Antibody substitutions against a carrier domain-containing protein from Myxococcota

Target sequence: MDRTKLLVFFHAEASEIAERDLGHATEDTLIADLGLDSLSVLELVGSLERELALELPTEALDGVETIGQLFDVIEARAPHARAS

Starting antibody Fv: VH: DVQLQESGPSLVKPSQTLSLTCSVTGDSVTSGKWSWIRKFPGNRLEYMGYVDSDGDTRYNPSLKSRISITRDTSKNQYYLDLNSVTTEDTATYYCANLRRDYWGQGTLVTVSA VL: DIVLTQSPATLSVTPGNSVSLSCRASQSVGHSLHWYQQKSHESPRLLIKYALILDSGIPSRFSGSGSGTDFTLSINSVETEDFGMYFCQQRRVGRQTFGGGTKLEIK

A model of the two together, with the target as the first chain:
Amino acid sequence: MDRTKLLVFFHAEASEIAERDLGHATEDTLIADLGLDSLSVLELVGSLERELALELPTEALDGVETIGQLFDVIEARAPHARAS
Amino acid sequence: DVQLQESGPSLVKPSQTLSLTCSVTGDSVTSGKWSWIRKFPGNRLEYMGYVDSDGDTRYNPSLKSRISITRDTSKNQYYLDLNSVTTEDTATYYCANLRRDYWGQGTLVTVSA
Amino acid sequence: DIVLTQSPATLSVTPGNSVSLSCRASQSVGHSLHWYQQKSHESPRLLIKYALILDSGIPSRFSGSGSGTDFTLSINSVETEDFGMYFCQQRRVGRQTFGGGTKLEIK
């Protein structure tokens, strides 16, 4: 999944989990500014792991502040690219 | 491997309560949102509501005076109760977890005198 | 409630031809629009999630486009196994609704 579709997935999934419109978001957006509670963040990470067939353990997310930084971690951990 | 299976009566009389069970194997009802959806004759789908990981519910407003969705975490099951049914409640009922794309096979419930 | 209007109600197509199915929302759902297929006597099956993303295992002849209020499911070169009902679904703000469906049938 390319980063454009990954952003669509992330933003829409987060909005569905939070049950509200999160407004405009980009890769520069701070994840904390989305206002998700701890359980919502856990659910979002789980959804990303399932969608992308990869693991995102807590230590891999250390220092992640923006959506783009999260995507950098995802790309670094992705196996060979998966086309649908 | 995750499976959802609906069980309950296939025939219910008007004015009675329709009660269905969804048995979940391979995943826990304590995580995520667990829904009921129905399909009417004529192929229209209606989202009925869910129960979430905290046991909180959200219902379709058109049903909110008649619907109850509950769960039993020790049996890994969740339930639909629909009160005061009429023939317009005849439908195939599905349990589902939409976010994880889990669906039961559906069970037809006919409401008839 | 967010109303999803699907058109056409029935679409007749000869296998090998391409089709587009429309879903319009009464208010914006962003990308929170999903497409399901349901064949006779089967449970619904997810095809496209978040308007654009093909679900795992779904043939690449299916694609989705749109955002906000106007959405399209496209099927390039329809195959005989593609006939059945197609539903759009929105999940914005925790209240899920389905469109009325489009029946795809052999011409």

The site is a largely helical, acidic face of the target. It includes Val8, Phe9, Ala12, Glu13, Glu16, Glu43, Arg50 and Glu51, with Glu19 and Asp21 in a loop. All structures and binding outcomes here come from computer prediction, not from measurement.

Numbering is sequential along each chain. Antibody residues are marked heavy-chain or light-chain, and unmarked residues belong to the target. Each variant is built on and compared with the working design, the best one so far.

Does light-chain H34N + L52Y + I53V sacrifice binding strength?

Result: Yes, predicted strength falls sharply. Light-chain His34 in CDR-L1 had hydrogen-bonded to Glu16, while in CDR-L2 light-chain Leu52 lay against Val8 and light-chain Ile53 against Met1 and Phe9. The variant cannot be placed reliably on the target, so its contacts offer no explanation.

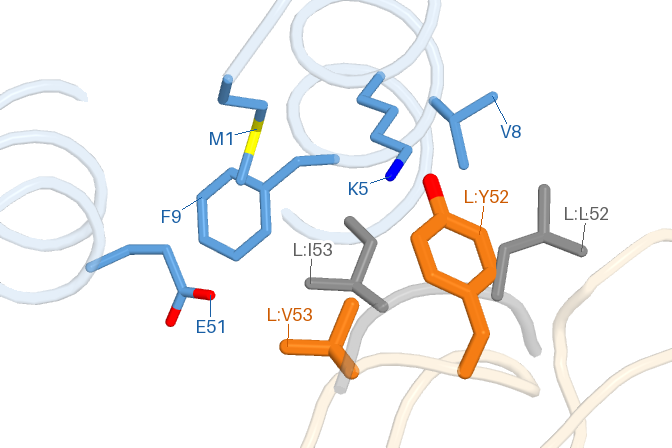
Light-chain I53V and L52Y near target Met1, Val8 and Phe9, with old side chains gray, new ones orange and target residues blue. These views use one predicted model apiece and draw its polar contacts as dashes; a bond that most other predictions lack is treated as absent in the text.

Does light-chain S32L + L54F leave the target bound more firmly?

Result: No, it is predicted to be bound less firmly. In CDR-L1, light-chain Leu32 rests on Ala12 and Glu16 but cannot make the serine's hydrogen bond to Glu16. Light-chain Phe54 only grazes Glu51, and light-chain Ile53 loses Met1. Small gains at Lys5, Glu19 and Arg20 apparently do not compensate.

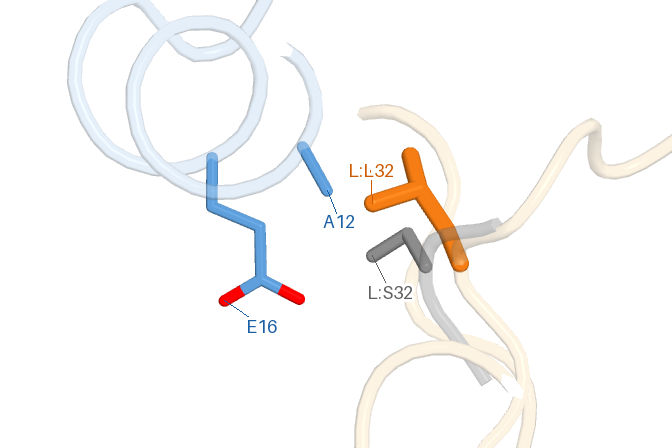
Light-chain S32L beside target Ala12 and Glu16.

What does heavy-chain R99Q + light-chain G94L do to binding?

Result: It greatly impairs predicted binding. Heavy-chain Arg99 in CDR-H3 had formed salt bridges with Glu13, Glu16 and Glu43. Neutral glutamine merely brushes them, and the antibody shifts on the target. Light-chain Leu94, like the glycine, hardly reaches Glu19. Either substitution could be responsible.

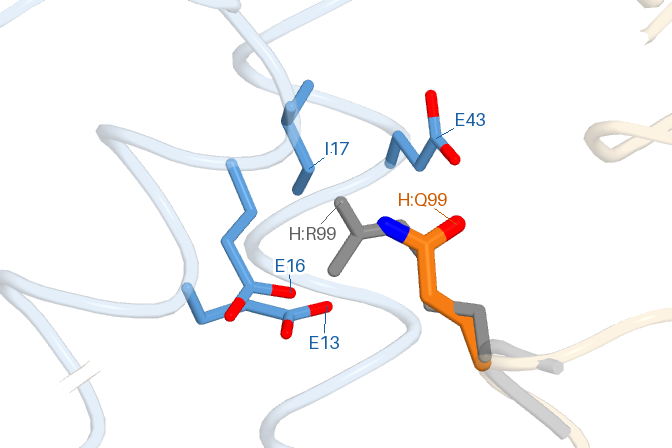
Heavy-chain R99Q among target Glu13, Glu16, Ile17 and Glu43.

Assume light-chain G30K + V93G is introduced. Is binding predicted to drop?

Result: No, it is predicted to rise, and this becomes the working design. Light-chain Lys30 in CDR-L1 just reaches Asp21, where glycine had no steady contact. In CDR-L3, light-chain Gly93 keeps the valine's faint touch on Glu19 but not on Arg20. Positive charge near the acidic loop may help, though such light contacts explain little.

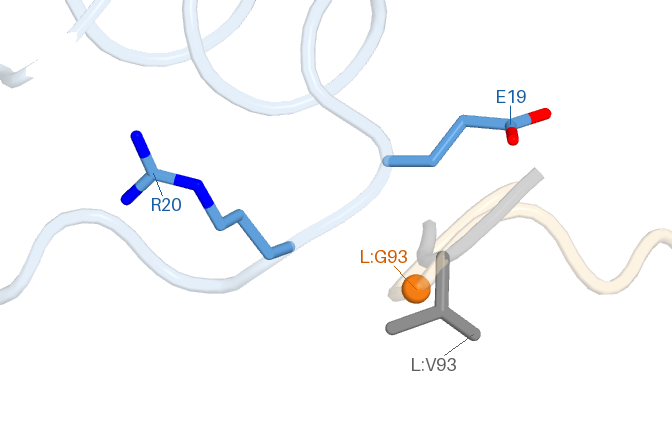
Light-chain V93G near target Glu19 and Arg20.

True or false: would heavy-chain Y50T + light-chain S32T + G94A boost affinity?

Result: False; predicted affinity drops steeply. Heavy-chain Tyr50 in CDR-H2 had leaned on Glu19 and hydrogen-bonded to it, and threonine seems too short for either. Light-chain Thr32 touches Glu16 without the serine's hydrogen bond, and light-chain Ala94 leaves Glu19. A new salt bridge from light-chain Lys30 to Asp21 does not rescue the variant.

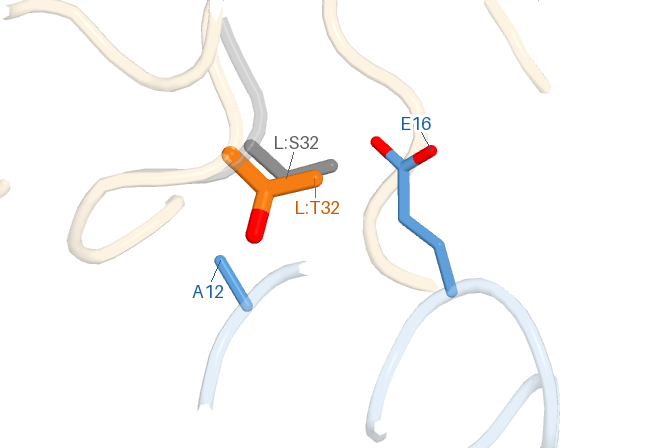
Light-chain S32T beside target Ala12 and Glu16.

Is binding lost with light-chain R92Y?

Result: No, predicted binding is gained, and the substitution joins the working design. The CDR-L3 arginine had formed a salt bridge with Asp21. Tyrosine lies against that residue and hydrogen-bonds to it, while light-chain Lys30 takes over the bridge. Asp21 probably benefits from having two complementary partners.

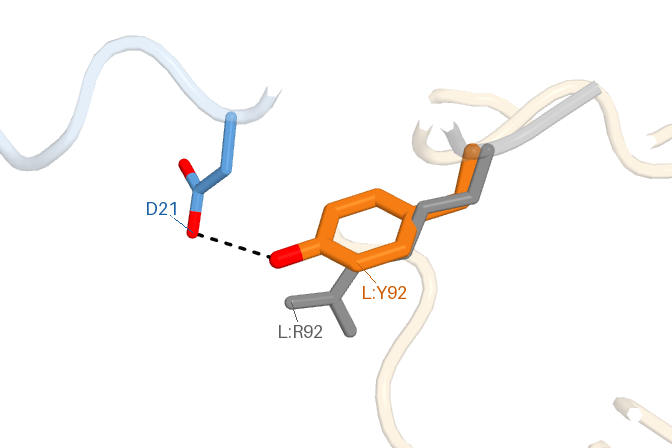
Light-chain R92Y beside target Asp21.

Does heavy-chain K33P + R100P + light-chain G93D sacrifice binding strength?

Result: Yes, much of the predicted strength is sacrificed. Heavy-chain Lys33 in CDR-H1 had rested on Glu19, whereas proline only skims Glu43. Heavy-chain Pro100 ends a like-charge pairing with Arg50 but also loses that contact. Light-chain Asp93 finds no partner, and light-chain Tyr50 loses a hydrogen bond to Glu16. The prolines may distort their loops, and the acidic surface may repel the aspartate.

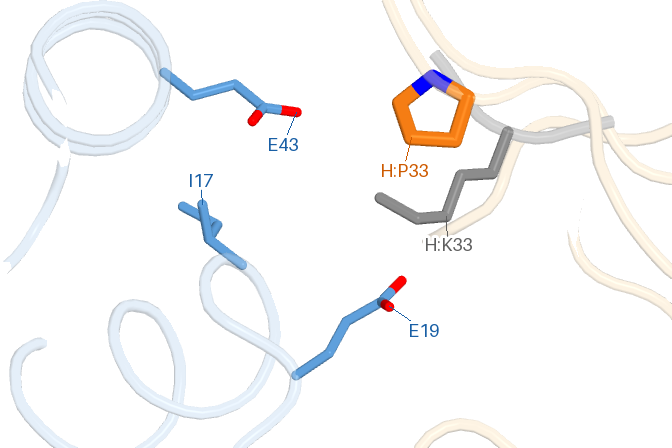
Heavy-chain K33P near target Ile17, Glu19 and Glu43.

Is the target held more firmly with heavy-chain S53I + light-chain S32Q + L52V?

Result: Yes, more firmly in the prediction, and all three enter the working design. Heavy-chain Ile53 in CDR-H2 newly grazes Leu39. Light-chain Gln32 lies against Glu16 in place of the serine's hydrogen bond, and light-chain Val52 loosens the leucine's contact with Val8 while brushing Lys5. Heavy-chain Lys33 gains a salt bridge to Glu19, which may contribute, but no single substitution can be credited.

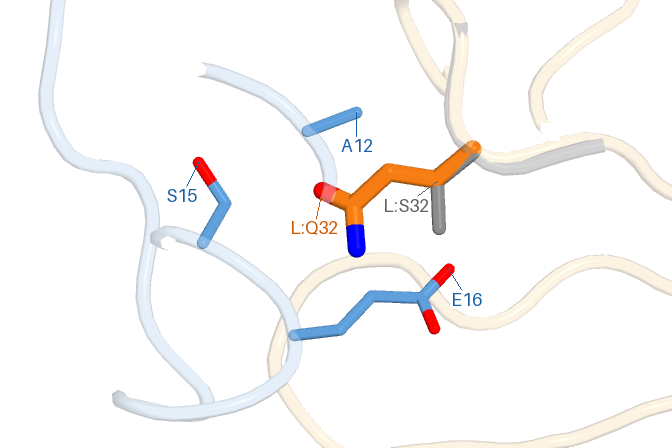
Light-chain S32Q near target Ala12, Ser15 and Glu16.

How does light-chain Q32N + Y92H affect binding?

Result: It severely impairs predicted binding. The shorter light-chain Asn32 scarcely reaches Glu16, and light-chain His92 loses the tyrosine's hold on Asp21. Heavy-chain Tyr50 and Arg58 also lose their bonds to Glu19, as does light-chain His34 to Glu16, and heavy-chain Asp52 comes unfavorably near Glu19. The shorter side chains seem to unsettle the wider interface.

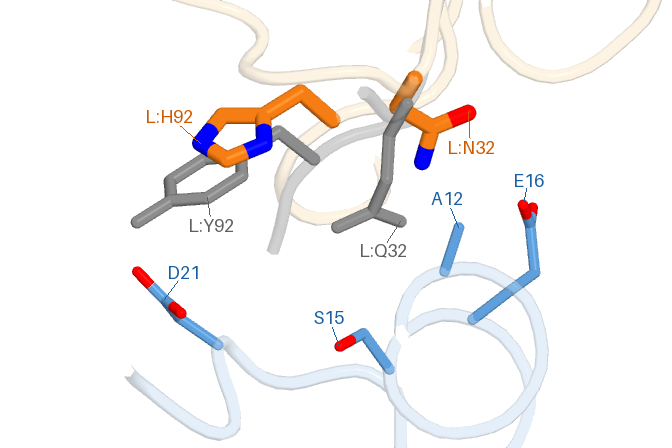
Light-chain Q32N and Y92H with target Glu16 and Asp21.

Suppose heavy-chain R99M + light-chain D55N is introduced. Is binding predicted to drop?

Result: No, it is predicted to stay about level, and neither is kept. Heavy-chain Arg99 had bridged Glu13 and Glu43, touched Ile17 and hydrogen-bonded to Ser47, but sat near the positive Arg50. Methionine instead nestles against Glu13, Glu16 and Ile17. Light-chain position 55 makes no steady contact either way.

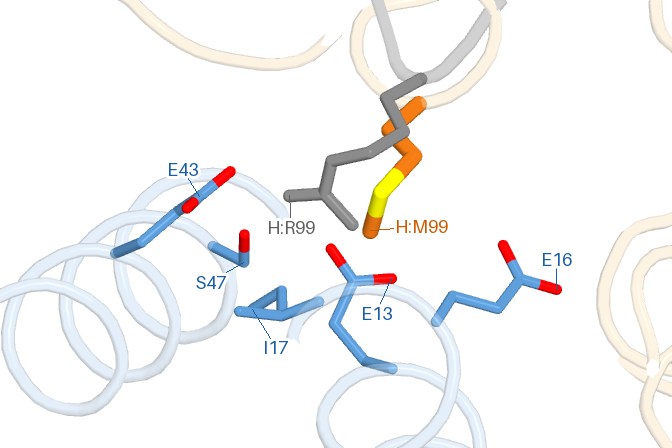
Heavy-chain R99M among target Glu13, Glu16, Ile17, Glu43 and Ser47.

True or false: would heavy-chain R99M alone boost affinity?

Result: False; predicted affinity stays about level, and the working design retains arginine. Methionine lies against Glu13 and Glu16, light-chain Gln32 gains Ala12, and heavy-chain Arg58 loses its bridge to Glu19. Snug contact and relief of repulsion from Arg50 may offset the missing salt bridges.

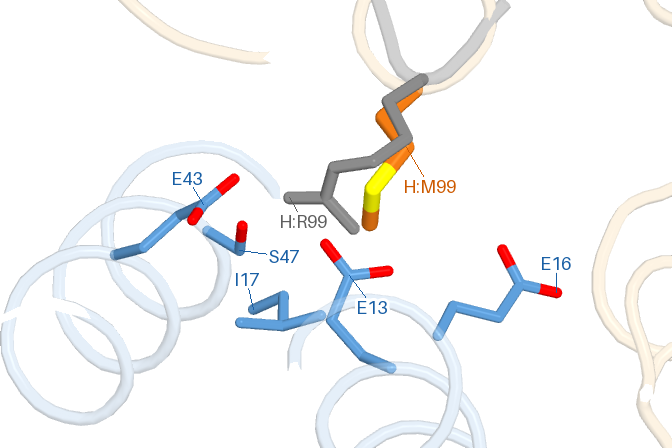
Heavy-chain R99M, made alone, near target Glu13, Glu16 and Glu43.

Is binding lost with heavy-chain R99L + light-chain H31S + Y50H?

Result: Yes, predicted binding declines heavily. Heavy-chain Leu99 touches Glu13, Ile17 and Glu43 without salt bridges. Light-chain Ser31 loses the histidine's contact with Val8. In CDR-L2, light-chain His50 keeps the tyrosine's hydrogen bond to Glu13 but gives up Phe9 and the bond to Glu16, and light-chain Ile53 loses Met1. Since methionine is tolerated at heavy-chain 99, thinner coverage of the helix is a likelier cause than lost charge alone.

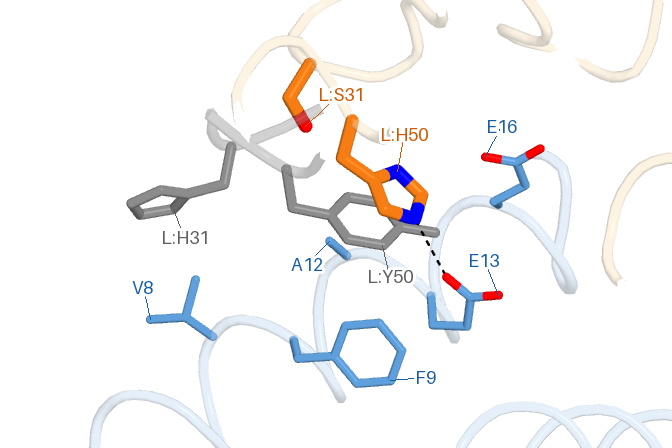
Light-chain Y50H and H31S near target Val8, Phe9, Ala12, Glu13 and Glu16.

Does light-chain D55N alone sacrifice binding strength?

Result: No, predicted strength is roughly preserved, and the working design is unchanged. Neither side chain steadily meets the target from this CDR-L2 position, which probably explains why removing the charge matters so little.

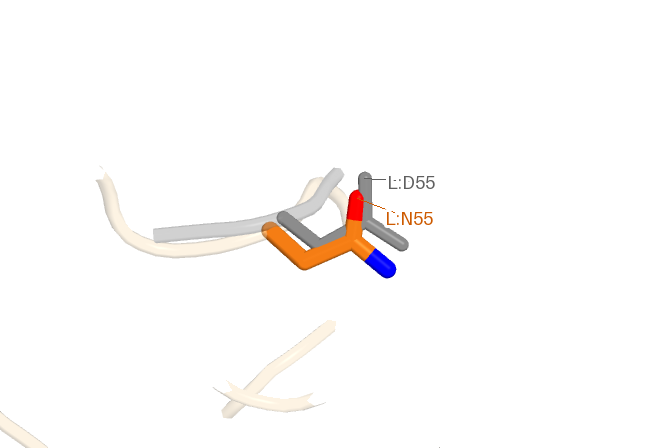
Light-chain D55N, with no target residue close enough to draw.

Does heavy-chain Y50Q + R99K + light-chain V52T leave the target bound more firmly?

Result: No, far less firmly in the prediction. Heavy-chain Gln50 still hydrogen-bonds to Glu19 but lacks the ring that lay against it. Heavy-chain Lys99 bridges Glu13 and Glu16, giving up Ile17, Glu43 and Ser47. Light-chain Thr52 and Ile53 lose Val8 and Met1, respectively, and heavy-chain Asp52 nears Glu19. Keeping charge and hydrogen bonding appears insufficient when close fit is lost.

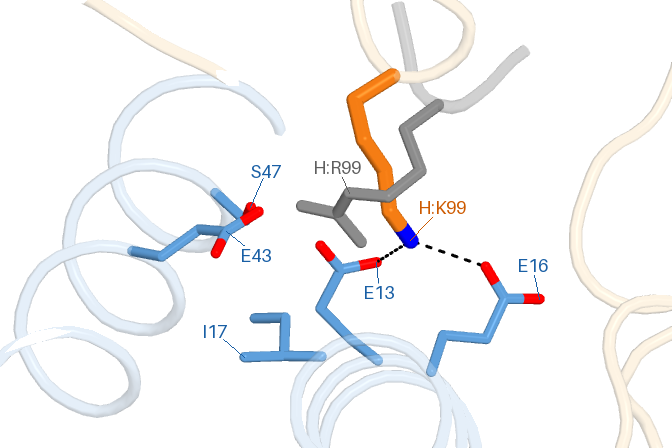
Heavy-chain R99K among target Glu13, Glu16, Ile17, Glu43 and Ser47.

What does heavy-chain Y50S + R58K + light-chain H31N do to binding?

Result: It impairs predicted binding, and the variant is set aside. Heavy-chain Lys58 preserves the salt bridge to Glu19, but heavy-chain Ser50 loses that residue altogether. Light-chain Asn31 only skims Val8 and Ala12, and light-chain Ile53 loses Met1. The two missing rings plausibly outweigh a new hydrogen bond from light-chain Gln32 to the Ala12 backbone.

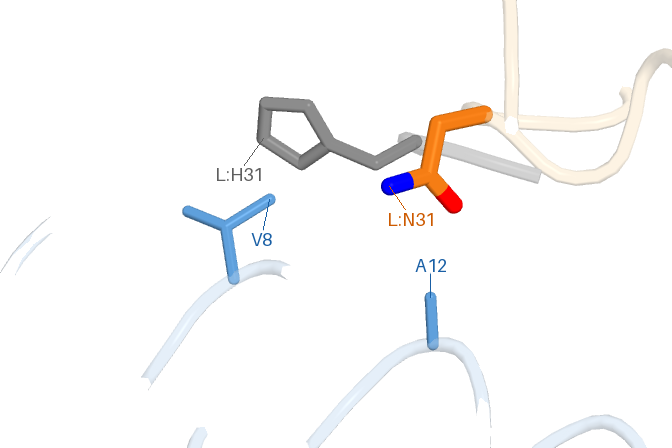
Light-chain H31N near target Val8 and Ala12.

The best design overall carries heavy-chain S53I + light-chain G30K + S32Q + L52V + R92Y + V93G. It is predicted to bind far better than the starting antibody, with a confidently modelled interface.

Final sequence: VH: DVQLQESGPSLVKPSQTLSLTCSVTGDSVTSGKWSWIRKFPGNRLEYMGYVDIDGDTRYNPSLKSRISITRDTSKNQYYLDLNSVTTEDTATYYCANLRRDYWGQGTLVTVSA VL: DIVLTQSPATLSVTPGNSVSLSCRASQSVKHQLHWYQQKSHESPRLLIKYAVILDSGIPSRFSGSGSGTDFTLSINSVETEDFGMYFCQQRYGGRQTFGGGTKLEIK

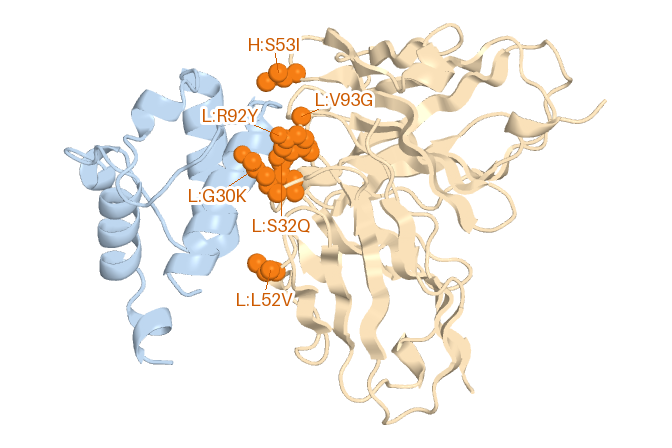
The final complex, with the target pale blue, the antibody pale orange and side chains that differ from the start as orange spheres.

The predictions favor meeting this target's acidic residues with both positive charge and closely fitting side chains. Glu19 takes heavy-chain Lys33, Arg58 and Tyr50. Asp21 takes light-chain Lys30 and Tyr92, the clearest single gain. Light-chain Gln32, His34 and Arg91 surround Glu16, and light-chain Lys49 pairs with Glu51. Light-chain Tyr50 spans the helix from Phe9 to Glu16, while light-chain His31 and Ile53 cover the nonpolar patch of Val8, Met1 and Phe9. Heavy-chain 99 accepts a long side chain, either arginine or methionine, and light-chain 55 accepts aspartate or asparagine.

The predictions disfavor smaller replacements for the interface tyrosines and histidines, prolines at heavy-chain 33 and 100, and added negative charge near the acidic loop. These cautions rest on combined substitutions, so the cost of each alone remains uncertain.